# Side-chain choices in a minibinder against a Dyella carrier domain

The target is a carrier domain-containing protein from Dyella, and the sequence used may represent just one of its domains.

Target sequence: MTTQGTIAKYWIQILKVDSVEPSDDFISLGGNSLSAVQVANRIADDLGVQLDIGEMFNTLEQVTAYCDQLIRERDAGAVPT

The binder is a 90-residue minibinder.

Starting sequence: SVNKILSYLFALVFGRKGERMSASELKKRLKKMARIFREEGQSEEVIEEAERLGESEDLSADELRYRMAKLFDEFLKFIARKRKEERARQ

This is the structural model for those sequences.
């Protein structure tokens, strides 16, 4: 499952919406301070990165790009063998 | 940018990892929230509530945090409305 698909699943489950498009905004779907923390916790647990909560208040596409950037930065810090 | 403002406001309300805030510190943060709300064009009702809470004498840190979180969520609704209005004009 892609990063975007994974985050969309969390948004669907936590915000209780039927579906999410890449252009859908977290706030416009009913996201708030509590749900942002809940999604951020799921991302930390499953994807291993800590989002700045303020970046959650964006479109799915934007949150995905930020999450992918964090993953790239984490992996770039690893020492290759 | 609006994302940086939201990150800052979230940190004011919920603190950073492990941070514990006194009622006195929370009142200072409420005054900062009120200034940001005014600068961004939030309703006078929400601005005045933030200012009133910043001057309160009878509320615990826990109660102040609760009310600050509600004010933050009101600001989120305001931002969502502004975004919807901007799209409608395009």

The site spans target helices and loops. It offers the nonpolar side chains of Ile27, Val37, Ile53 and Phe57, alongside polar Asp25, Asn32, Ser33, Asp52 and Asn58. The binder meets it with helices 1 and 4.

All structures and outcomes here are computed, so the effects on binding, however believable, have not been measured. Each variant is built on and compared with the template, the best design up to that point. Mutations always refer to the binder.

## 1. F10N/L76V

This variant is predicted to bind far worse than the template. Phe10 in helix 1 rests against target Ser33, Val37 and Ile53, while Leu76 in helix 4 meets target Ile27, Asn32 and Phe57. With both replaced, no reliable pose emerges. Removing nonpolar bulk from both helices is a likely cause, though neither mutation is isolated.

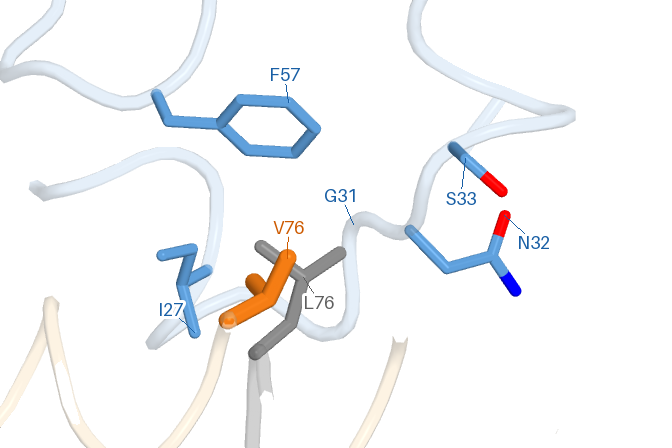
L76V near target Ile27, Asn32, Ser33 and Phe57, with the old side chain gray, the new one orange and target residues blue. The close-ups each come from a single predicted structure, whose polar contacts are dashed; the text counts only contacts that most of the models share.

## 2. L76I/R87I

By the score, the pair is inferior. Ile76 reaches the same target residues as leucine, and position 87, further along helix 4, has no lasting target contact in either form. The contacts leave the decline unexplained.

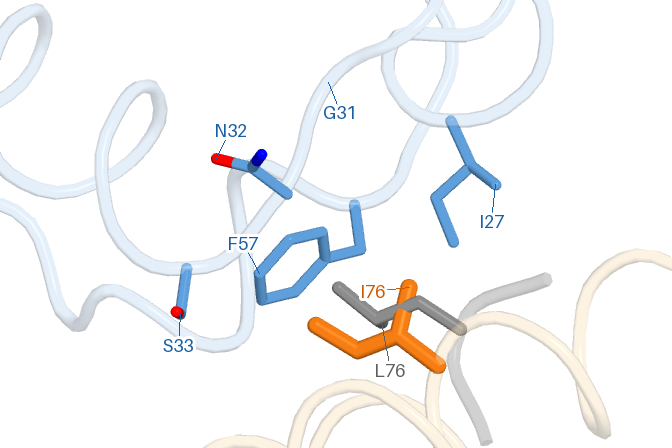
L76I beside target Ile27, Asn32, Ser33 and Phe57.

## 3. F10H

Predicted binding is worse with F10H. Histidine keeps the contact with target Ile53 but loses Ser33 and Val37. In this template, the smaller, more polar ring seems to cover the patch less fully than phenylalanine.

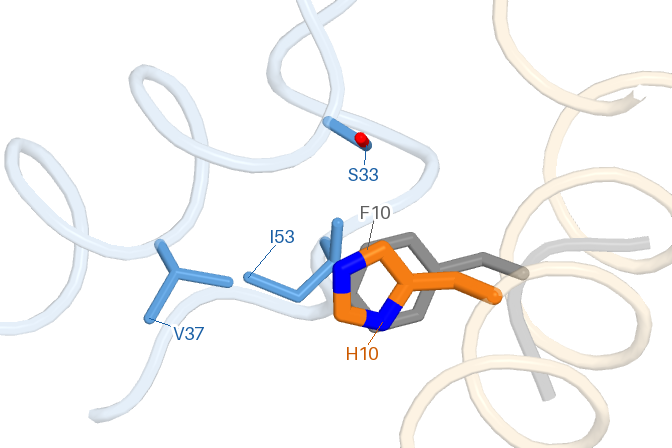
F10H with target Ser33, Val37 and Ile53.

## 4. F10D/F14H

The variant is far inferior by the score. Phe14 sits one helical turn beyond Phe10, and both lean on target Ser33. Their replacements leave the binder without a dependable placement. A carboxylate facing target Val37 and Ile53 would be costly to strip of water, but the change at 14 may contribute too.

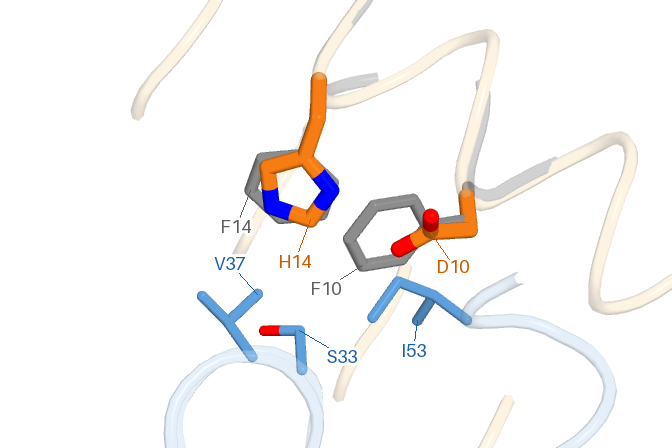
F10D/F14H laid onto the earlier design's pose, near target Ser33, Val37 and Ile53.

## 5. R83M

R83M is predicted to bind worse. Arg83 in helix 4 forms a salt bridge with target Asp25 and a hydrogen bond to the backbone of target Phe57. Methionine is long but uncharged and cannot donate such bonds, which may explain why the pose becomes uncertain.

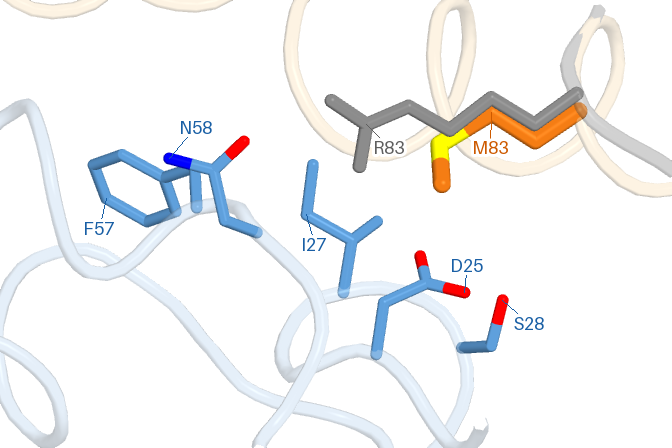
R83M among target Asp25, Ile27, Phe57 and Asn58.

## 6. D73F

Phenylalanine at 73 makes predicted binding far worse. Asp73 in helix 4 hydrogen-bonds to both the side chain and backbone of target Ser33, an arrangement well suited to a compact carboxylate. A bulky phenyl ring can replace neither bond, and no trustworthy complex is obtained.

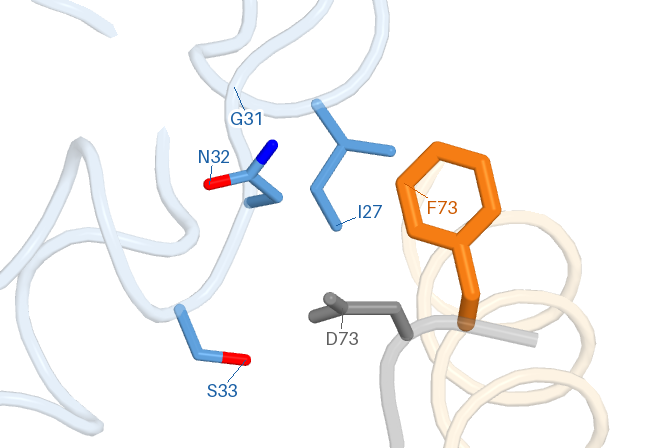
D73F next to target Asn32 and Ser33.

## 7. S7D/F72A

The score puts this variant far below the template. Ser7 in helix 1 hydrogen-bonds to target Asp52, and Phe72 in helix 4 lies against target Ser33 and Phe57. Asp7 would bring two negative charges together, while Ala72 removes an aromatic surface. Either could account for the unresolved pose.

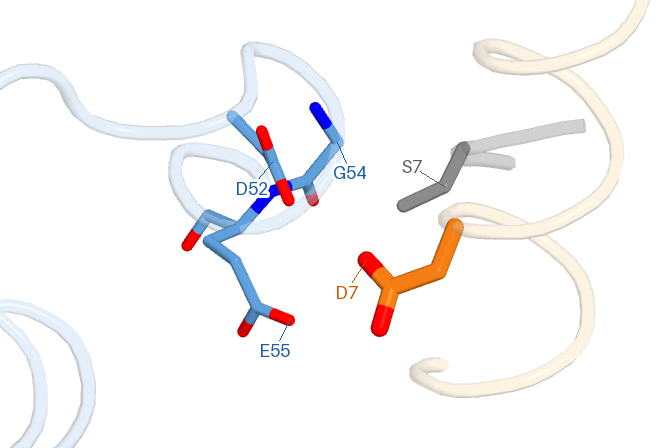
S7D near target Asp52, Gly54 and Glu55.

## 8. F10L/A80L

Together these mutations are predicted to bind worse, and the binder's placement is unclear. Leu10 stays nonpolar but lacks the flat ring that met target Val37 and Ile53. Leu80 adds bulk in helix 4, where alanine already touches target Ile27. Poor fit at either spot is possible.

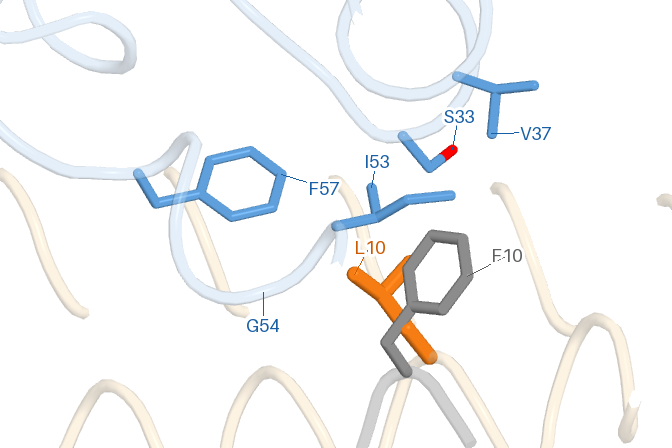
F10L facing target Ser33, Val37, Ile53 and Phe57.

## 9. F10L/D73G

This combination is far inferior by the score and yields no credible pose. Besides losing the ring at 10, it removes the carboxylate that bonds to target Ser33, and glycine tends to loosen a helix. The drop exceeds that of the previous F10L pairing, which is consistent with Asp73 being important.

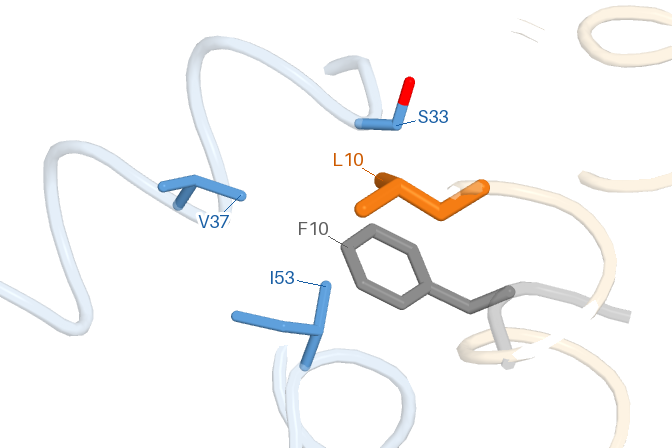
F10L alongside target Ser33, Val37 and Ile53.

## 10. F72Y/A80S

F72Y/A80S is predicted to bind far better and becomes the template. Tyr72 retains the contacts with target Ser33 and Phe57, and Ser80 still touches target Ile27. Elsewhere, binder Asn3 gains a hydrogen bond to the backbone of target Gly54, while Phe10 loses contact with target Ser33.

Each mutation adds a hydroxyl while preserving the original shape, a reasonable match for a partly polar surface. The modest contact changes do not explain so large a gain, however, and the credit cannot be divided between the two.

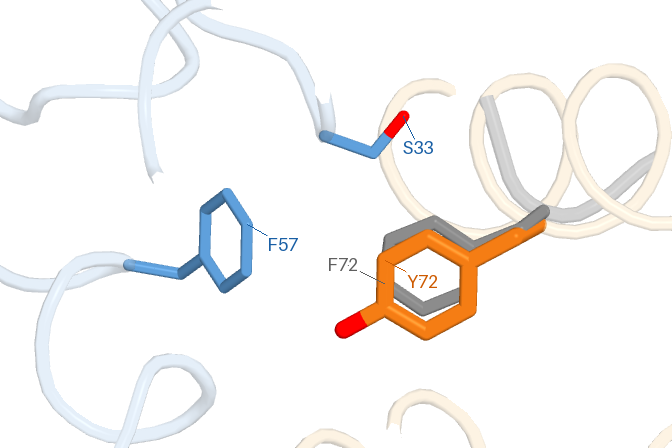
F72Y against target Ser33 and Phe57.

## 11. D73H

By the score, D73H is far inferior to the new template, with no settled pose. Histidine can form hydrogen bonds, but it is larger than aspartate and lacks its negative charge. Taken with D73F, this suggests that target Ser33 needs the carboxylate's particular geometry or charge.

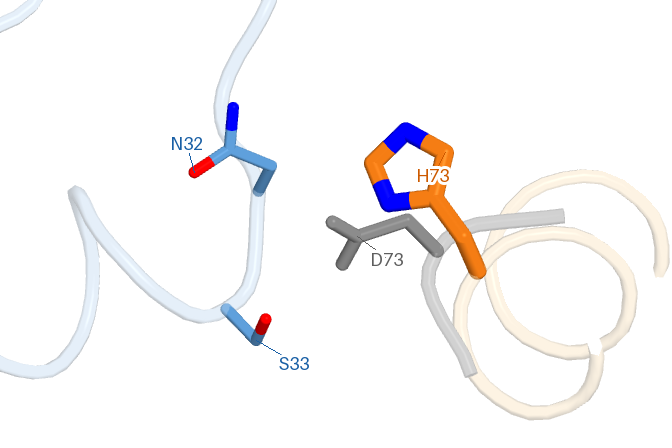
D73H beside target Asn32 and Ser33.

## 12. F14I

The mutation leads to worse predicted binding. Phe14 reaches target Ser33, whereas Ile14 makes no persistent contact with the target. The shorter, branched side chain probably cannot span the gap, so nonpolar character alone seems insufficient here.

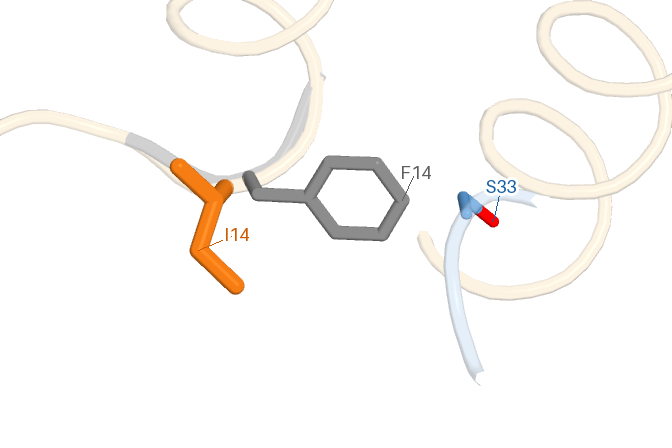
F14I opposite target Ser33.

## 13. Y72F/L76M

This variant is predicted to bind far worse. It removes the hydroxyl from the ring next to target Ser33 and Phe57, and puts flexible methionine where leucine meets target Ile27, Asn32 and Phe57. The pose can no longer be trusted. Because the reversion comes with L76M, it does not establish the value of Tyr72.

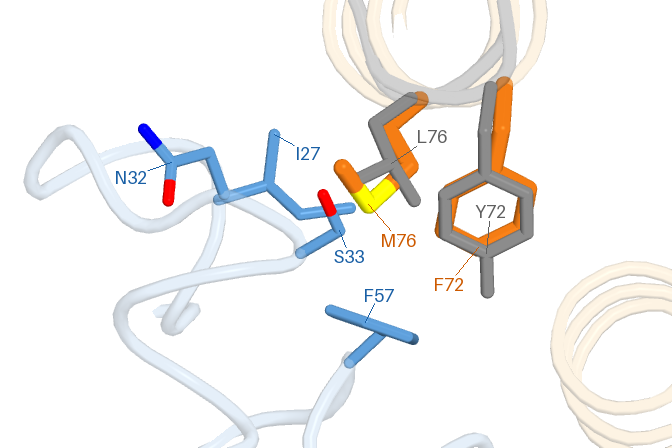
Y72F/L76M with target Ile27, Asn32, Ser33 and Phe57.

## 14. F14Y

F14Y is superior by the score and is carried forward. Tyrosine keeps the packing against target Ser33, adds a hydrogen bond to it and extends to target Leu34. A ring tipped with a hydroxyl appears to provide both the reach that isoleucine lacked and a partner for the serine.

The surrounding interface shifts too. Binder Phe10 and Leu76 pick up target Ser33, and Asn3 comes against target Glu55 while losing its backbone bond to Gly54. Binder Arg83 gives up the salt bridge with target Asp25, so that pairing is apparently dispensable.

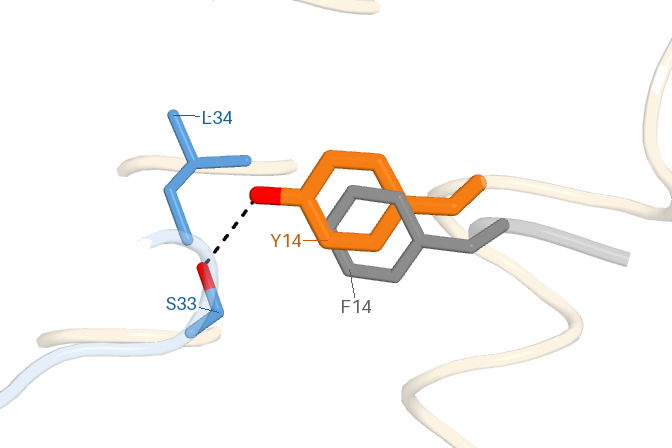
F14Y near target Ser33 and Leu34.

## 15. L6A/L76I

Predicted binding is far worse for this pair, and no reliable complex forms in the model. Leu6 in helix 1 and Leu76 in helix 4 both press on target Phe57. Shortening one and moving the branch point of the other probably undermines the packing around that ring.

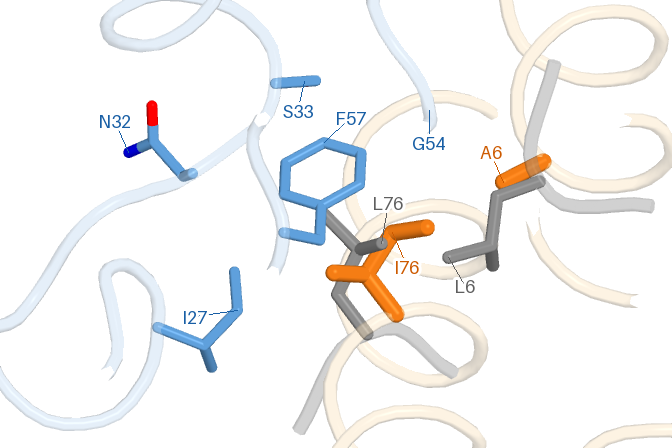
L6A/L76I around target Ile27, Ser33, Gly54 and Phe57.

## 16. N3T/L6V

The variant keeps a pose but is far inferior by the score. At the start of helix 1, Thr3 still touches target Gly54 and Glu55 but lacks asparagine's hydrogen bond to Glu55. Val6 contacts target Phe57 and now Gly54 as well.

Across the interface, binder Tyr72 loses target Phe57 and Leu76 loses target Asn32. Two side chains branched close to the backbone may seat helix 1 differently, though their separate effects are unknown.

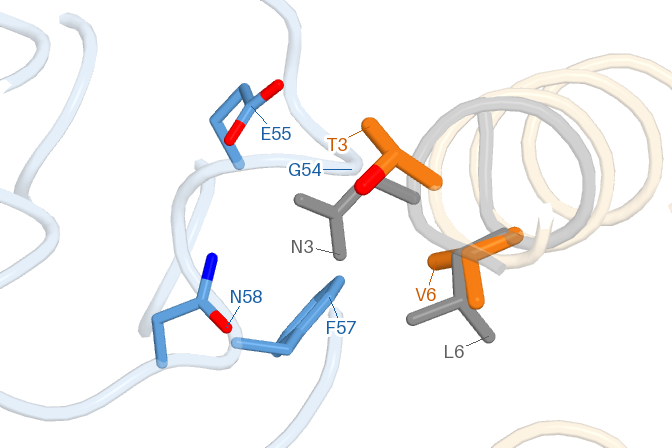
N3T/L6V by target Gly54, Glu55, Phe57 and Asn58.

## 17. S7N/S80G

These mutations are predicted to bind far worse. In the template, Ser7 hydrogen-bonds to target Asp52 and the Gly54 backbone. Asn7 keeps the backbone bond but merely rests against Asp52. Ser80 by now bonds to target Asp25 and Ser28 and packs against Ile27, whereas Gly80 loses both bonds and only grazes Ile27.

Binder Asn3 trades its bond to target Glu55 for one to Gly54, Phe10 loses target Ser33, and Tyr14 loses target Leu34. Binder Ile79 reaches target Ile27 and the Arg83 salt bridge returns, but these gains do not compensate. The two small hydroxyl side chains plausibly matter, alone or together.

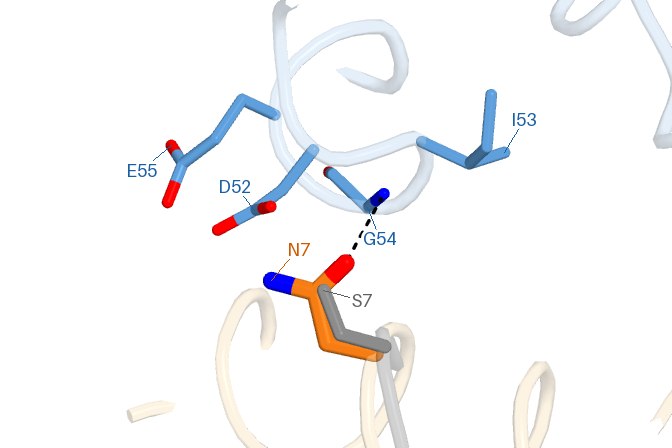
S7N with target Asp52, Ile53, Gly54 and Glu55.

## 18. L6A/L76M

By the score this variant is far inferior, and its binding mode is undetermined. Both leucines contacting target Phe57 are again replaced. Methionine at 76 does no more than isoleucine to rescue a design with Ala6, perhaps because neither makes up for the lost bulk in helix 1.

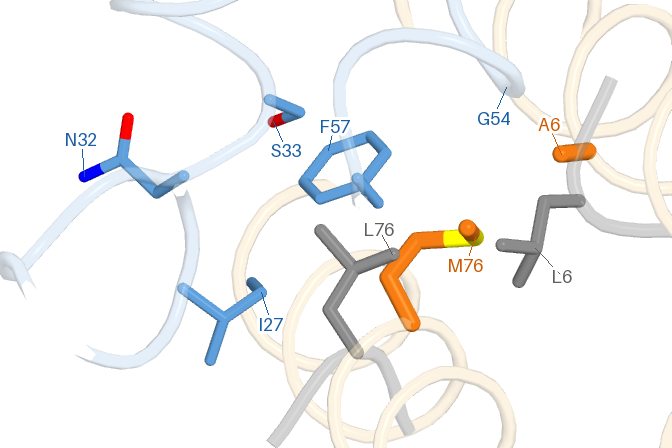
L6A/L76M near target Ile27, Asn32, Ser33 and Phe57.

## 19. F10H/D58E

F10H/D58E is predicted to bind better and becomes the template. His10 contacts target Ser33 and Ile53 but not Val37. Binder position 58 lies in a loop and has no stable target contact as either acid. Binder Asn3 switches a hydrogen bond from target Glu55 to Tyr66, while Tyr72 loses target Phe57 and Leu76 loses target Asn32.

F10H alone was unfavorable in the starting design, where histidine missed target Ser33. The intervening mutations may let it sit better, or D58E may help indirectly. The contacts do not settle which.

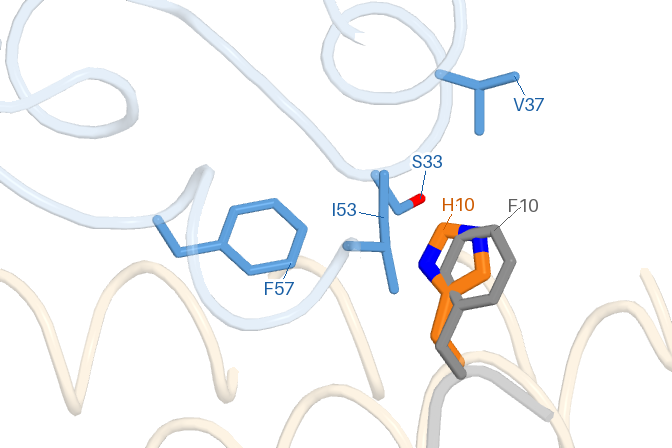
F10H among target Ser33, Val37, Ile53 and Phe57.

## The resulting design

The best design overall carries F10H/F14Y/D58E/F72Y/A80S. It is predicted to bind far better than the starting design, and its interface is modelled with confidence.

Final sequence: SVNKILSYLHALVYGRKGERMSASELKKRLKKMARIFREEGQSEEVIEEAERLGESEELSADELRYRMAKLYDEFLKFISRKRKEERARQ

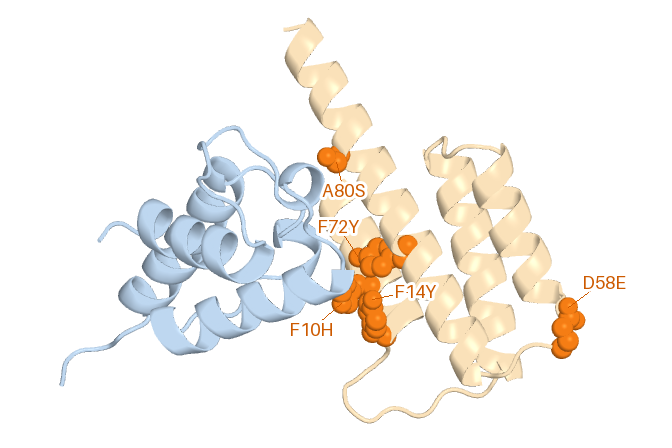
The whole final complex, with the target pale blue, the binder pale orange and side chains that differ from the start as orange spheres.

## What the target wants from a binder

The predictions favor a binder that surrounds target Ser33 with rings and hydrogen-bonding groups. Asp73 bonds to its side chain and backbone, and every variant replacing it is far inferior by the score. Tyr14 adds another bond and reaches target Leu34, the one gain traced to a single mutation. Tyr72 also packs on the serine. Position 10, which extends to target Ile53, appears to need a ring, with the choice of phenylalanine or histidine depending on the rest of the design.

Target Phe57 and Ile27 call for close nonpolar packing. Leu6 and Leu76 both meet Phe57, and Leu76 also covers Ile27, joined there by binder Lys77. Every variant changing either leucine fares worse, although each includes a second mutation.

Around these contacts, the predictions favor polar side chains. Asn3 bonds to target Asn58 and Tyr66, Ser7 to target Asp52 and the Gly54 backbone, and Ser80 to target Asp25. Arg83 bonds to target Asn58 and the Phe57 backbone, and seems more useful as a hydrogen-bond donor than as a salt-bridge partner.

The changes to avoid are replacing Asp73, removing the ring at 14 and making 83 nonpolar. On evidence from paired mutations, the predictions also disfavor acids at 7 or 10, alanine at 72, glycine or leucine at 80, and shortening or reshaping the two leucines.